The binder, a nanobody, covered a surface of a HicB family antitoxin from Actinomycetes made up of one face of a helix, a neighbouring strand and the adjoining loops. Acidic side chains bordered a hydrophobic patch between helix and strand. Nothing was measured in the laboratory: all structures were computed, and each effect was judged from the modelled interface.

Target sequence: MSKAVGTPRLADRFSYSVSYSTDDGSFVATVAEFPSLSWIAEERRAAEDGLVAVVEEVLLDMEHSGESVPQPFGERVFSGKFNLRLPTSLHRELALRAEREHQSLNTVVVSLLSRRT

Starting nanobody, numbered sequentially along the chain: QVQLVESGGGSVQAGGSLRLSCAASGRTFSKLIMAWFRQAPGKERENVAVILPRTGYPYYAESVKGRFTISRDNAKNTVYLQMNSLKPEDTAVYYCAAIELASLRFLGTDGVDYWGQGTQVTVSS

Modelled complex:
């Protein structure tokens, strides 16, 4: 019944992050799909809302000039498969770890990558 | 190059109102983020309000939220600051500022591309 379940504006679908900067004494918002953009505000919500508004302005400007807009990361299809090249010594270390822990090489690599956040 | 000329400053009693204007010339106004900054004696210049060019989305410093209103008239290449419920703490030189949308990085005064010469606002108790 409510239209609130519909698709959000494109500007709302990008990958925003907000963090507090002790150097600036302010919240800083960034967006992964537009790495040069940032916005600072005294409150977390204001920083994010401000950057969303800026992204909306940039999208309108890009449309006017005929530039293609980036696809939101969350809407991209990722298979989860890719080819990885490693130094042979690192490959050996991972293989030995996998054997000791009774896990596949893939599982060991995924576990280690996941710990970086 | 963009030139910014402020007007509307002056003296007013606490609780009063003033409306500042800033006329922009030179480049396409519709691509400029417009802002007001102020500088009280002995203090650093601080952002007061910002307005985005196409959507008109406004931002306000917490100290002026609810009292000040930024607006723009793209047909007149002018940005306004309506200042209500003025306090002695609002006494400062007020500067019009412009930031080009294509090179946007808003980190306080570092991101401003063009400044006006300023207009004095004095609020007496």

Each variant was compared with its parent, the best design up to that point. All mutations were in the binder.

L52Y+L104N changed two leucines: L52 in CDR2 lay against A53, V54 and E57 of the target helix, and L104 in CDR3 against target L37 and V54. The variant was predicted to perform worse than the parent. It could not be placed reliably on the target. Disturbed hydrophobic packing was a plausible cause, though neither mutation was isolated.

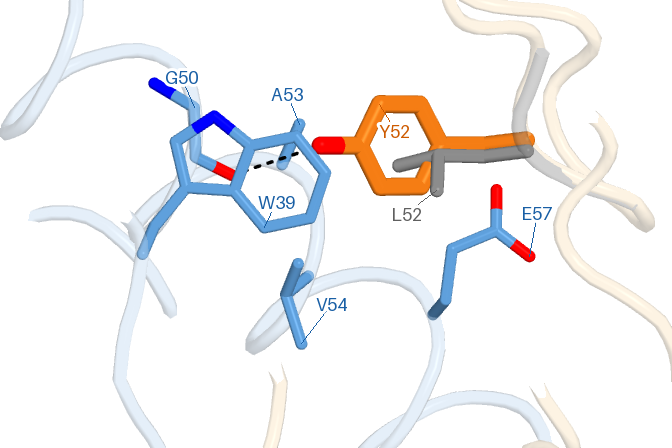
L52Y beside target W39, A53, V54 and E57, with the old side chain in gray, the new in orange and target residues in blue. In every panel, a dashed line is a polar contact in that particular model; the text goes by what most predictions agree on, which may be fewer bonds.

P53N replaced a CDR2 proline resting on target E57. In the model, it seemed unfavorable to binding. The asparagine made a backbone hydrogen bond to E57 and binder R54 gained packing, but binder T55 lost its packing on E57. Proline's rigidity may have helped shape the loop.

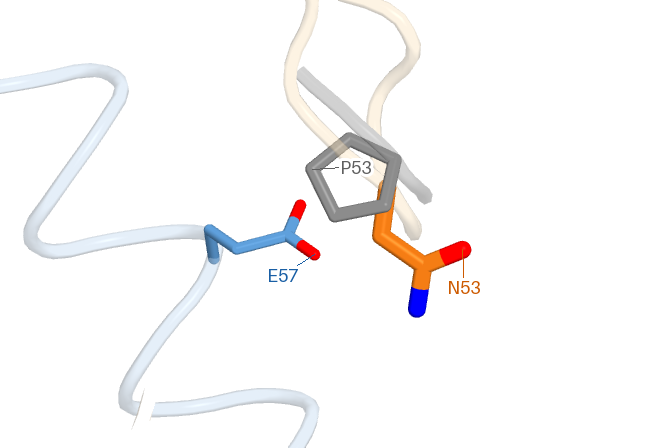
P53N beside target E57.

P53K put lysine at the same site against target E57. Predicted binding was diminished. No dependable pose emerged, suggesting again that the proline mattered, even when the alternative complemented the acidic helix.

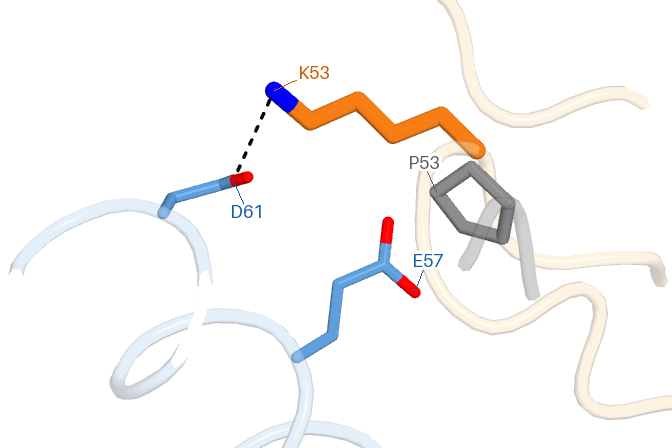
P53K beside target E57 and D61.

L52S+Y59V shortened two CDR2 side chains, the leucine on the target helix and a tyrosine against target W39. The pair fell far below the parent in the prediction. Its placement was uncertain, perhaps because too much packing surface had been removed.

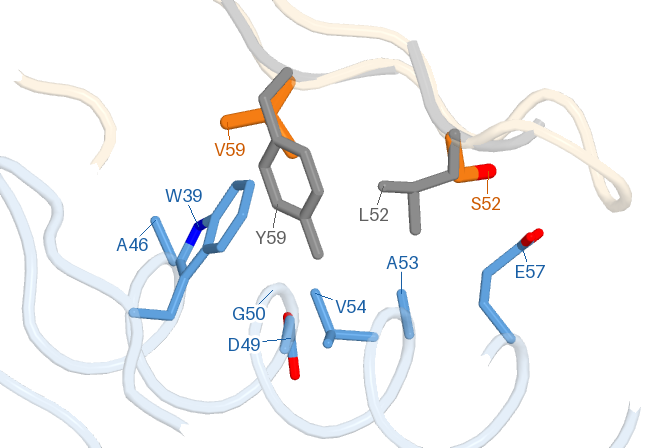
L52S+Y59V laid onto the parent's pose, near target W39, A53, V54 and E57.

A102R lengthened a CDR3 residue that had no stable target contact. Relative to the parent, it was predicted to bind better, and it was carried forward. The arginine formed salt bridges with target D61 and E67, lay along V58 and made a backbone hydrogen bond to S36. Its long stem and positive tip apparently suited a hydrophobic spot rimmed by acids.

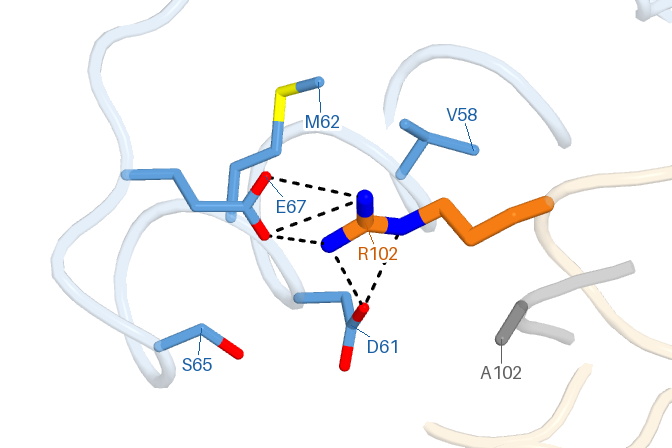
A102R beside target V58, D61, M62, S65 and E67.

L52H altered the leucine that now touched target W39, A53, V54 and E57. The computed result was much poorer binding. No reliable pose was found, and this single mutation suggested that the site tolerated a polar ring badly.

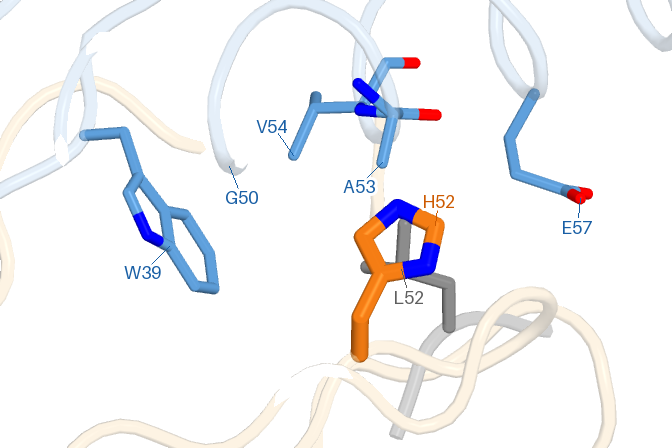
L52H beside target W39, A53, V54 and E57.

S103D changed a CDR3 serine that only grazed target S36. In the model, the variant performed on par with the parent, which was retained. Aspartate grazed S36 too, consistent with a peripheral position.

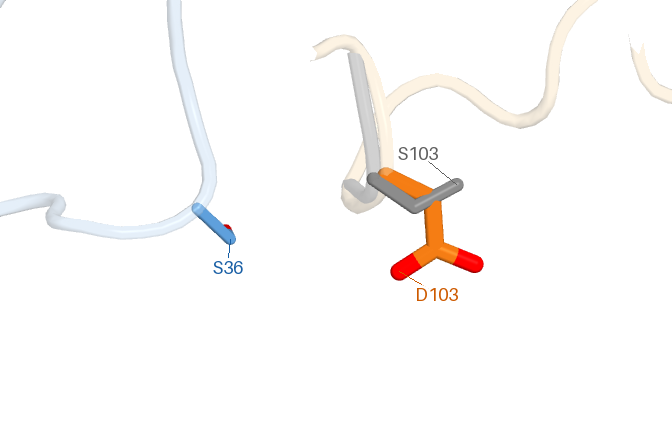
S103D beside target S36.

L104A+G108R altered two CDR3 positions. L104 packed against target W39 and V54 and paired its backbone with S38, while G108 had no lasting contact. The combination appeared favorable to predicted binding and became the parent. Alanine lost the packing but kept the backbone bond, and arginine reached target I40 and formed a salt bridge with D24. The new contacts may have helped, but the credit could not be divided.

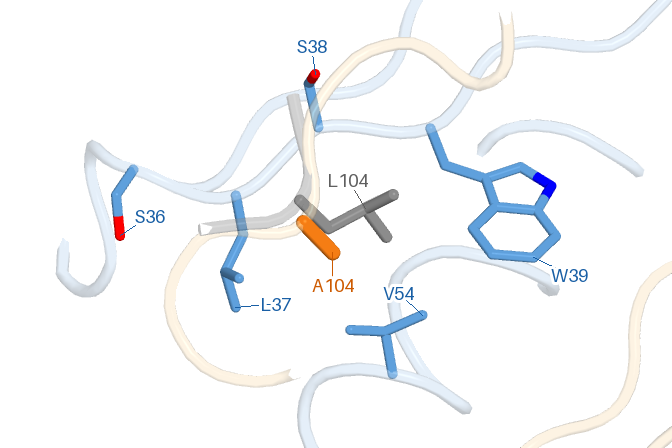
L104A beside target L37, S38, W39 and V54.

L52K+R105T replaced the leucine on target A53, V54 and E57 and a CDR3 arginine that brushed S36 and S38. Modelled binding was sharply diminished. Threonine hydrogen-bonded to S38, but lysine lost V54, and binder Y57 left target A53. A charge beside the hydrophobic patch was a likely cost, although it was not tested alone.

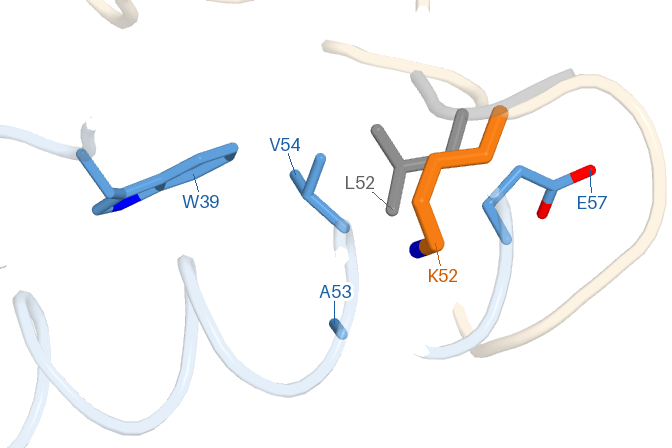
L52K beside target W39, A53, V54 and E57.

S30L+D110S changed residues in CDR1 and CDR3, neither in steady contact with the target. The pair outperformed the parent in the prediction and was kept. Neither new residue engaged the target, so the contacts did not explain the gain. Removing a negative charge may have suited this acidic surface.

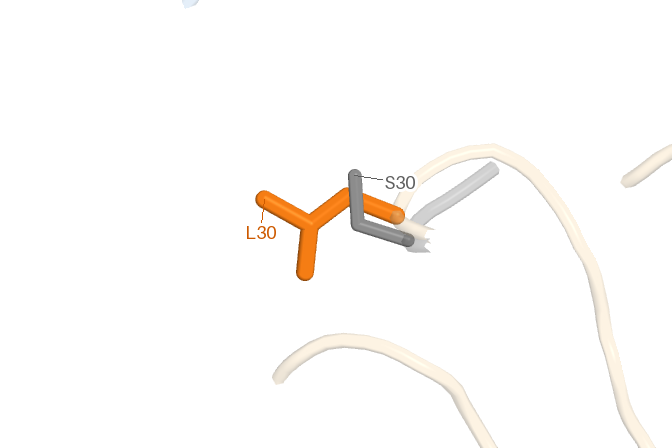
S30L, with no target residue close enough to be drawn.

R102D reversed the charge of the arginine that bridged to target D61 and E67 and packed on V58 and M62. It was expected to bind far worse than the parent. Aspartate made only a backbone hydrogen bond to target S36, and binder F106 lost its backbone pairing with target S38. Lost salt bridges and repulsion were the likely reasons, in agreement with A102R.

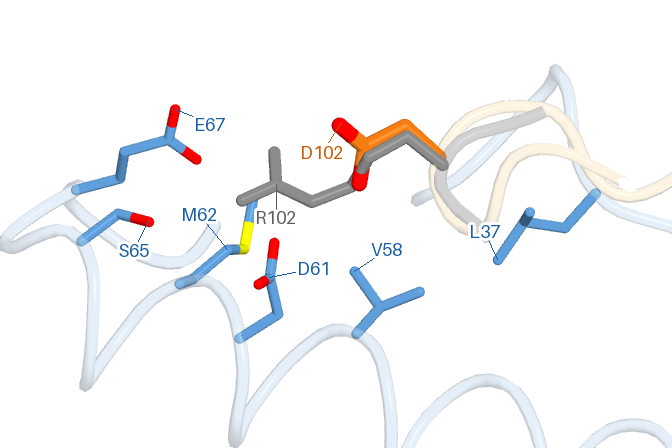
R102D beside target V58, D61, M62 and E67.

K31R exchanged a CDR1 lysine that formed a salt bridge with target D61. Predicted binding was essentially unaffected, and lysine stayed. Arginine kept that bridge, added another to E67 and hydrogen-bonded to S65, so either positive side chain apparently sufficed.

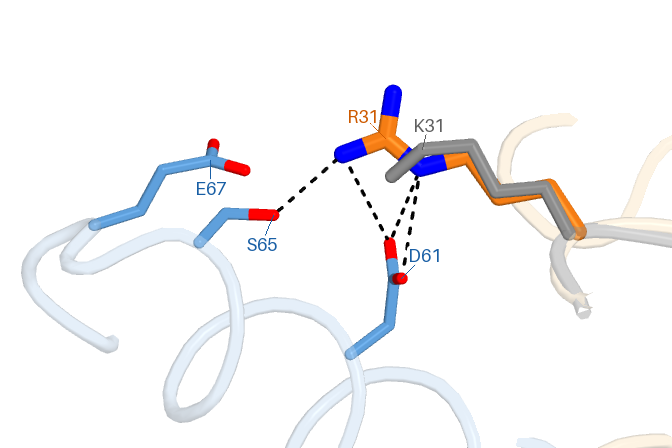
K31R beside target D61, S65 and E67.

R108K replaced an arginine that, in this parent, hydrogen-bonded to target S26 and lay on I40. The modelled variant performed about as well as the parent and was not adopted. Lysine preserved the I40 contact and bonded to the backbone of target D24, apparently an even exchange.

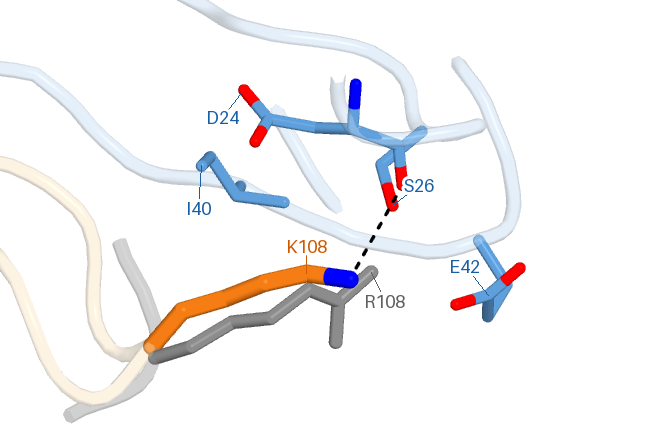
R108K beside target D24, S26, I40 and E42.

F106V shrank a CDR3 residue that packed on target W39 and paired its backbone with S38. It seemed favorable to binding in the model and was carried forward. Valine kept both interactions and extended the backbone pairing to target I40, while binder L52 and Y57 regained packing on the helix. Being β-branched, valine probably favored an extended chain alongside the target strand.

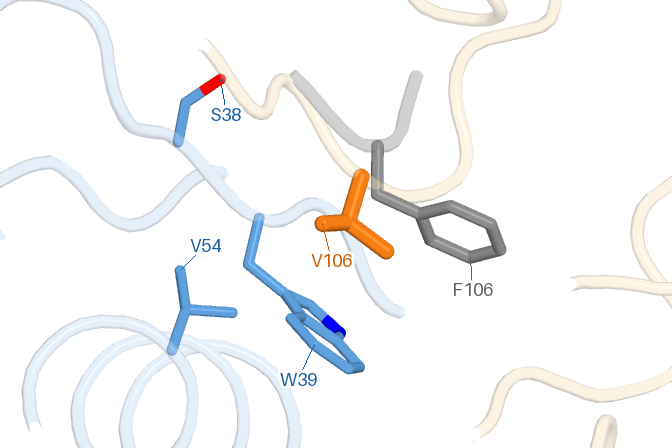
F106V beside target S38, W39 and V54.

L52F+R108H changed the leucine on the target helix and the arginine now engaging target D24, S38 and I40. Computed binding was greatly diminished. Histidine held no steady contact. Phenylalanine touched the same residues as leucine, but binder Y57 lost the helix and binder Y59 lost target W39. The larger ring may have crowded them, though either mutation could have contributed.

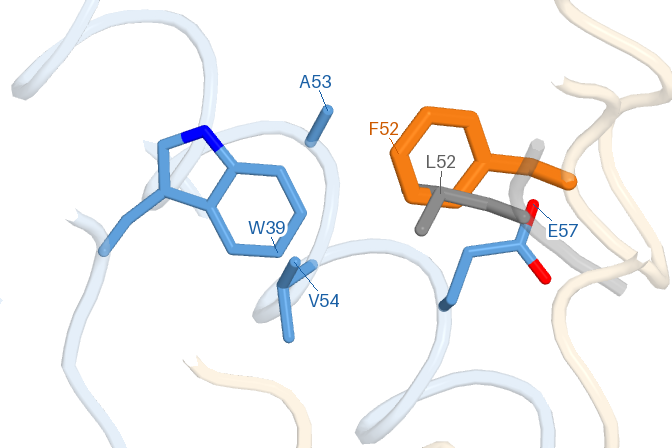
L52F beside target W39, A53, V54 and E57.

E100D shortened a CDR3 glutamate with no persistent target contact. It roughly matched the parent in the prediction and was set aside. Aspartate kept the charge and likewise made no steady contact.

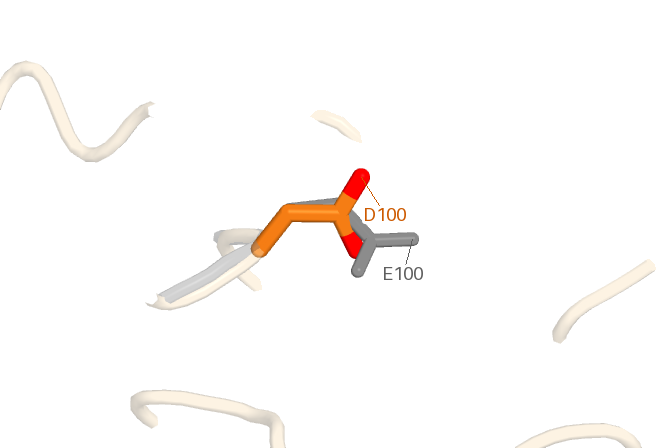
E100D, with no target residue close enough to be drawn.

Y57K+R108Y replaced a CDR2 tyrosine on target G50 and A53 and the arginine at target D24, S38 and I40. Relative to the parent, it was expected to bind about the same, and the parent stood. Lysine merely brushed A53, and tyrosine retained only I40. Unless the mutations offset each other, the salt bridge to D24 was dispensable.

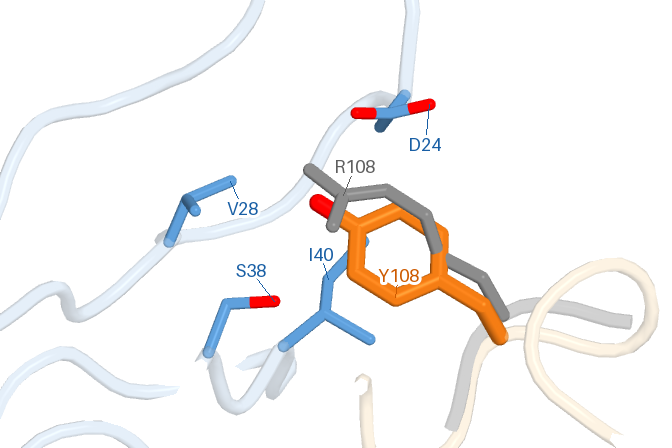
R108Y beside target D24, V28, S38 and I40.

L101Q+V106S made two CDR3 residues polar. L101 lay on target E57, V58 and D61, and V106 packed on W39 and paired with S38 and I40. The predicted result was far poorer binding. Glutamine lost V58, while serine touched I40 but lost W39 and the backbone pairing. Hydrophobic character probably mattered at one or both positions.

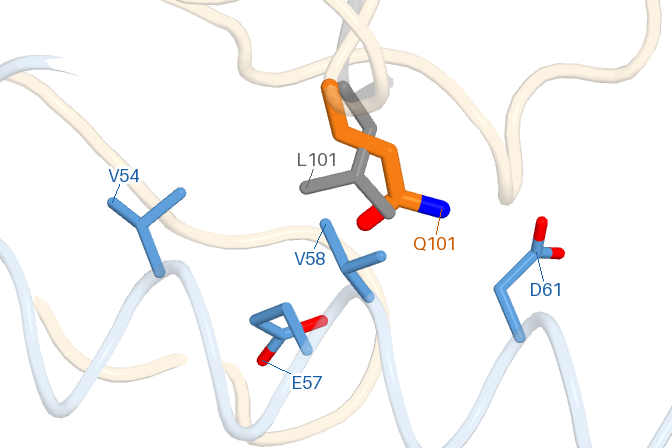
L101Q beside target V54, E57, V58 and D61.

The best design overall carried S30L+A102R+L104A+F106V+G108R+D110S. It was predicted to bind far better than the starting nanobody, with a confidently modelled interface.

Final sequence: QVQLVESGGGSVQAGGSLRLSCAASGRTFLKLIMAWFRQAPGKERENVAVILPRTGYPYYAESVKGRFTISRDNAKNTVYLQMNSLKPEDTAVYYCAAIELRSARVLRTSGVDYWGQGTQVTVSS

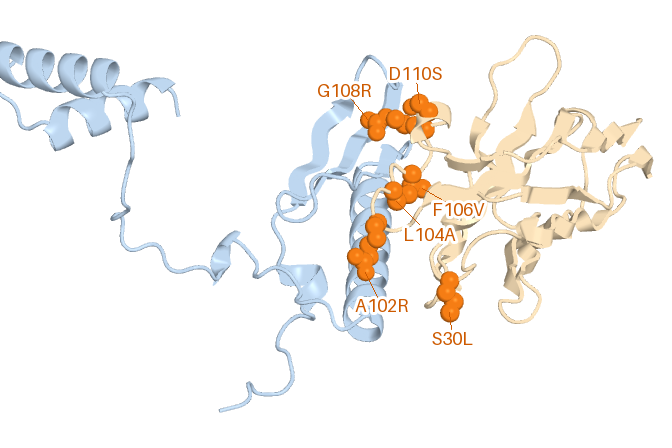
The final complex, with the target in pale blue, the binder in pale orange and side chains differing from the start as orange spheres.

The predictions favored a binder that gripped the target's helix and strand together. On the helix, they favored leucine at binder position 52 against target A53, V54 and E57, and proline at 53, beside the hydrogen bonds from binder R54 and T55 to target E57. Every variant replacing either residue fared worse, although only histidine was tested alone at 52. The target's acidic D61 and E67 were best met by arginine at binder position 102, with lysine or arginine at 31.

Along the strand, the models favored backbone pairing from binder positions 104 and 106 to target S38 and I40, with valine preferred over phenylalanine at 106 against target W39. Binder position 108 accepted arginine, lysine or, in a paired change, tyrosine, each lying on target I40. The changes to avoid were a negative charge at 102, loss of the proline at 53 and, on evidence mostly from paired mutations, aromatic or polar residues at 52 and polar residues at 101 and 106 together.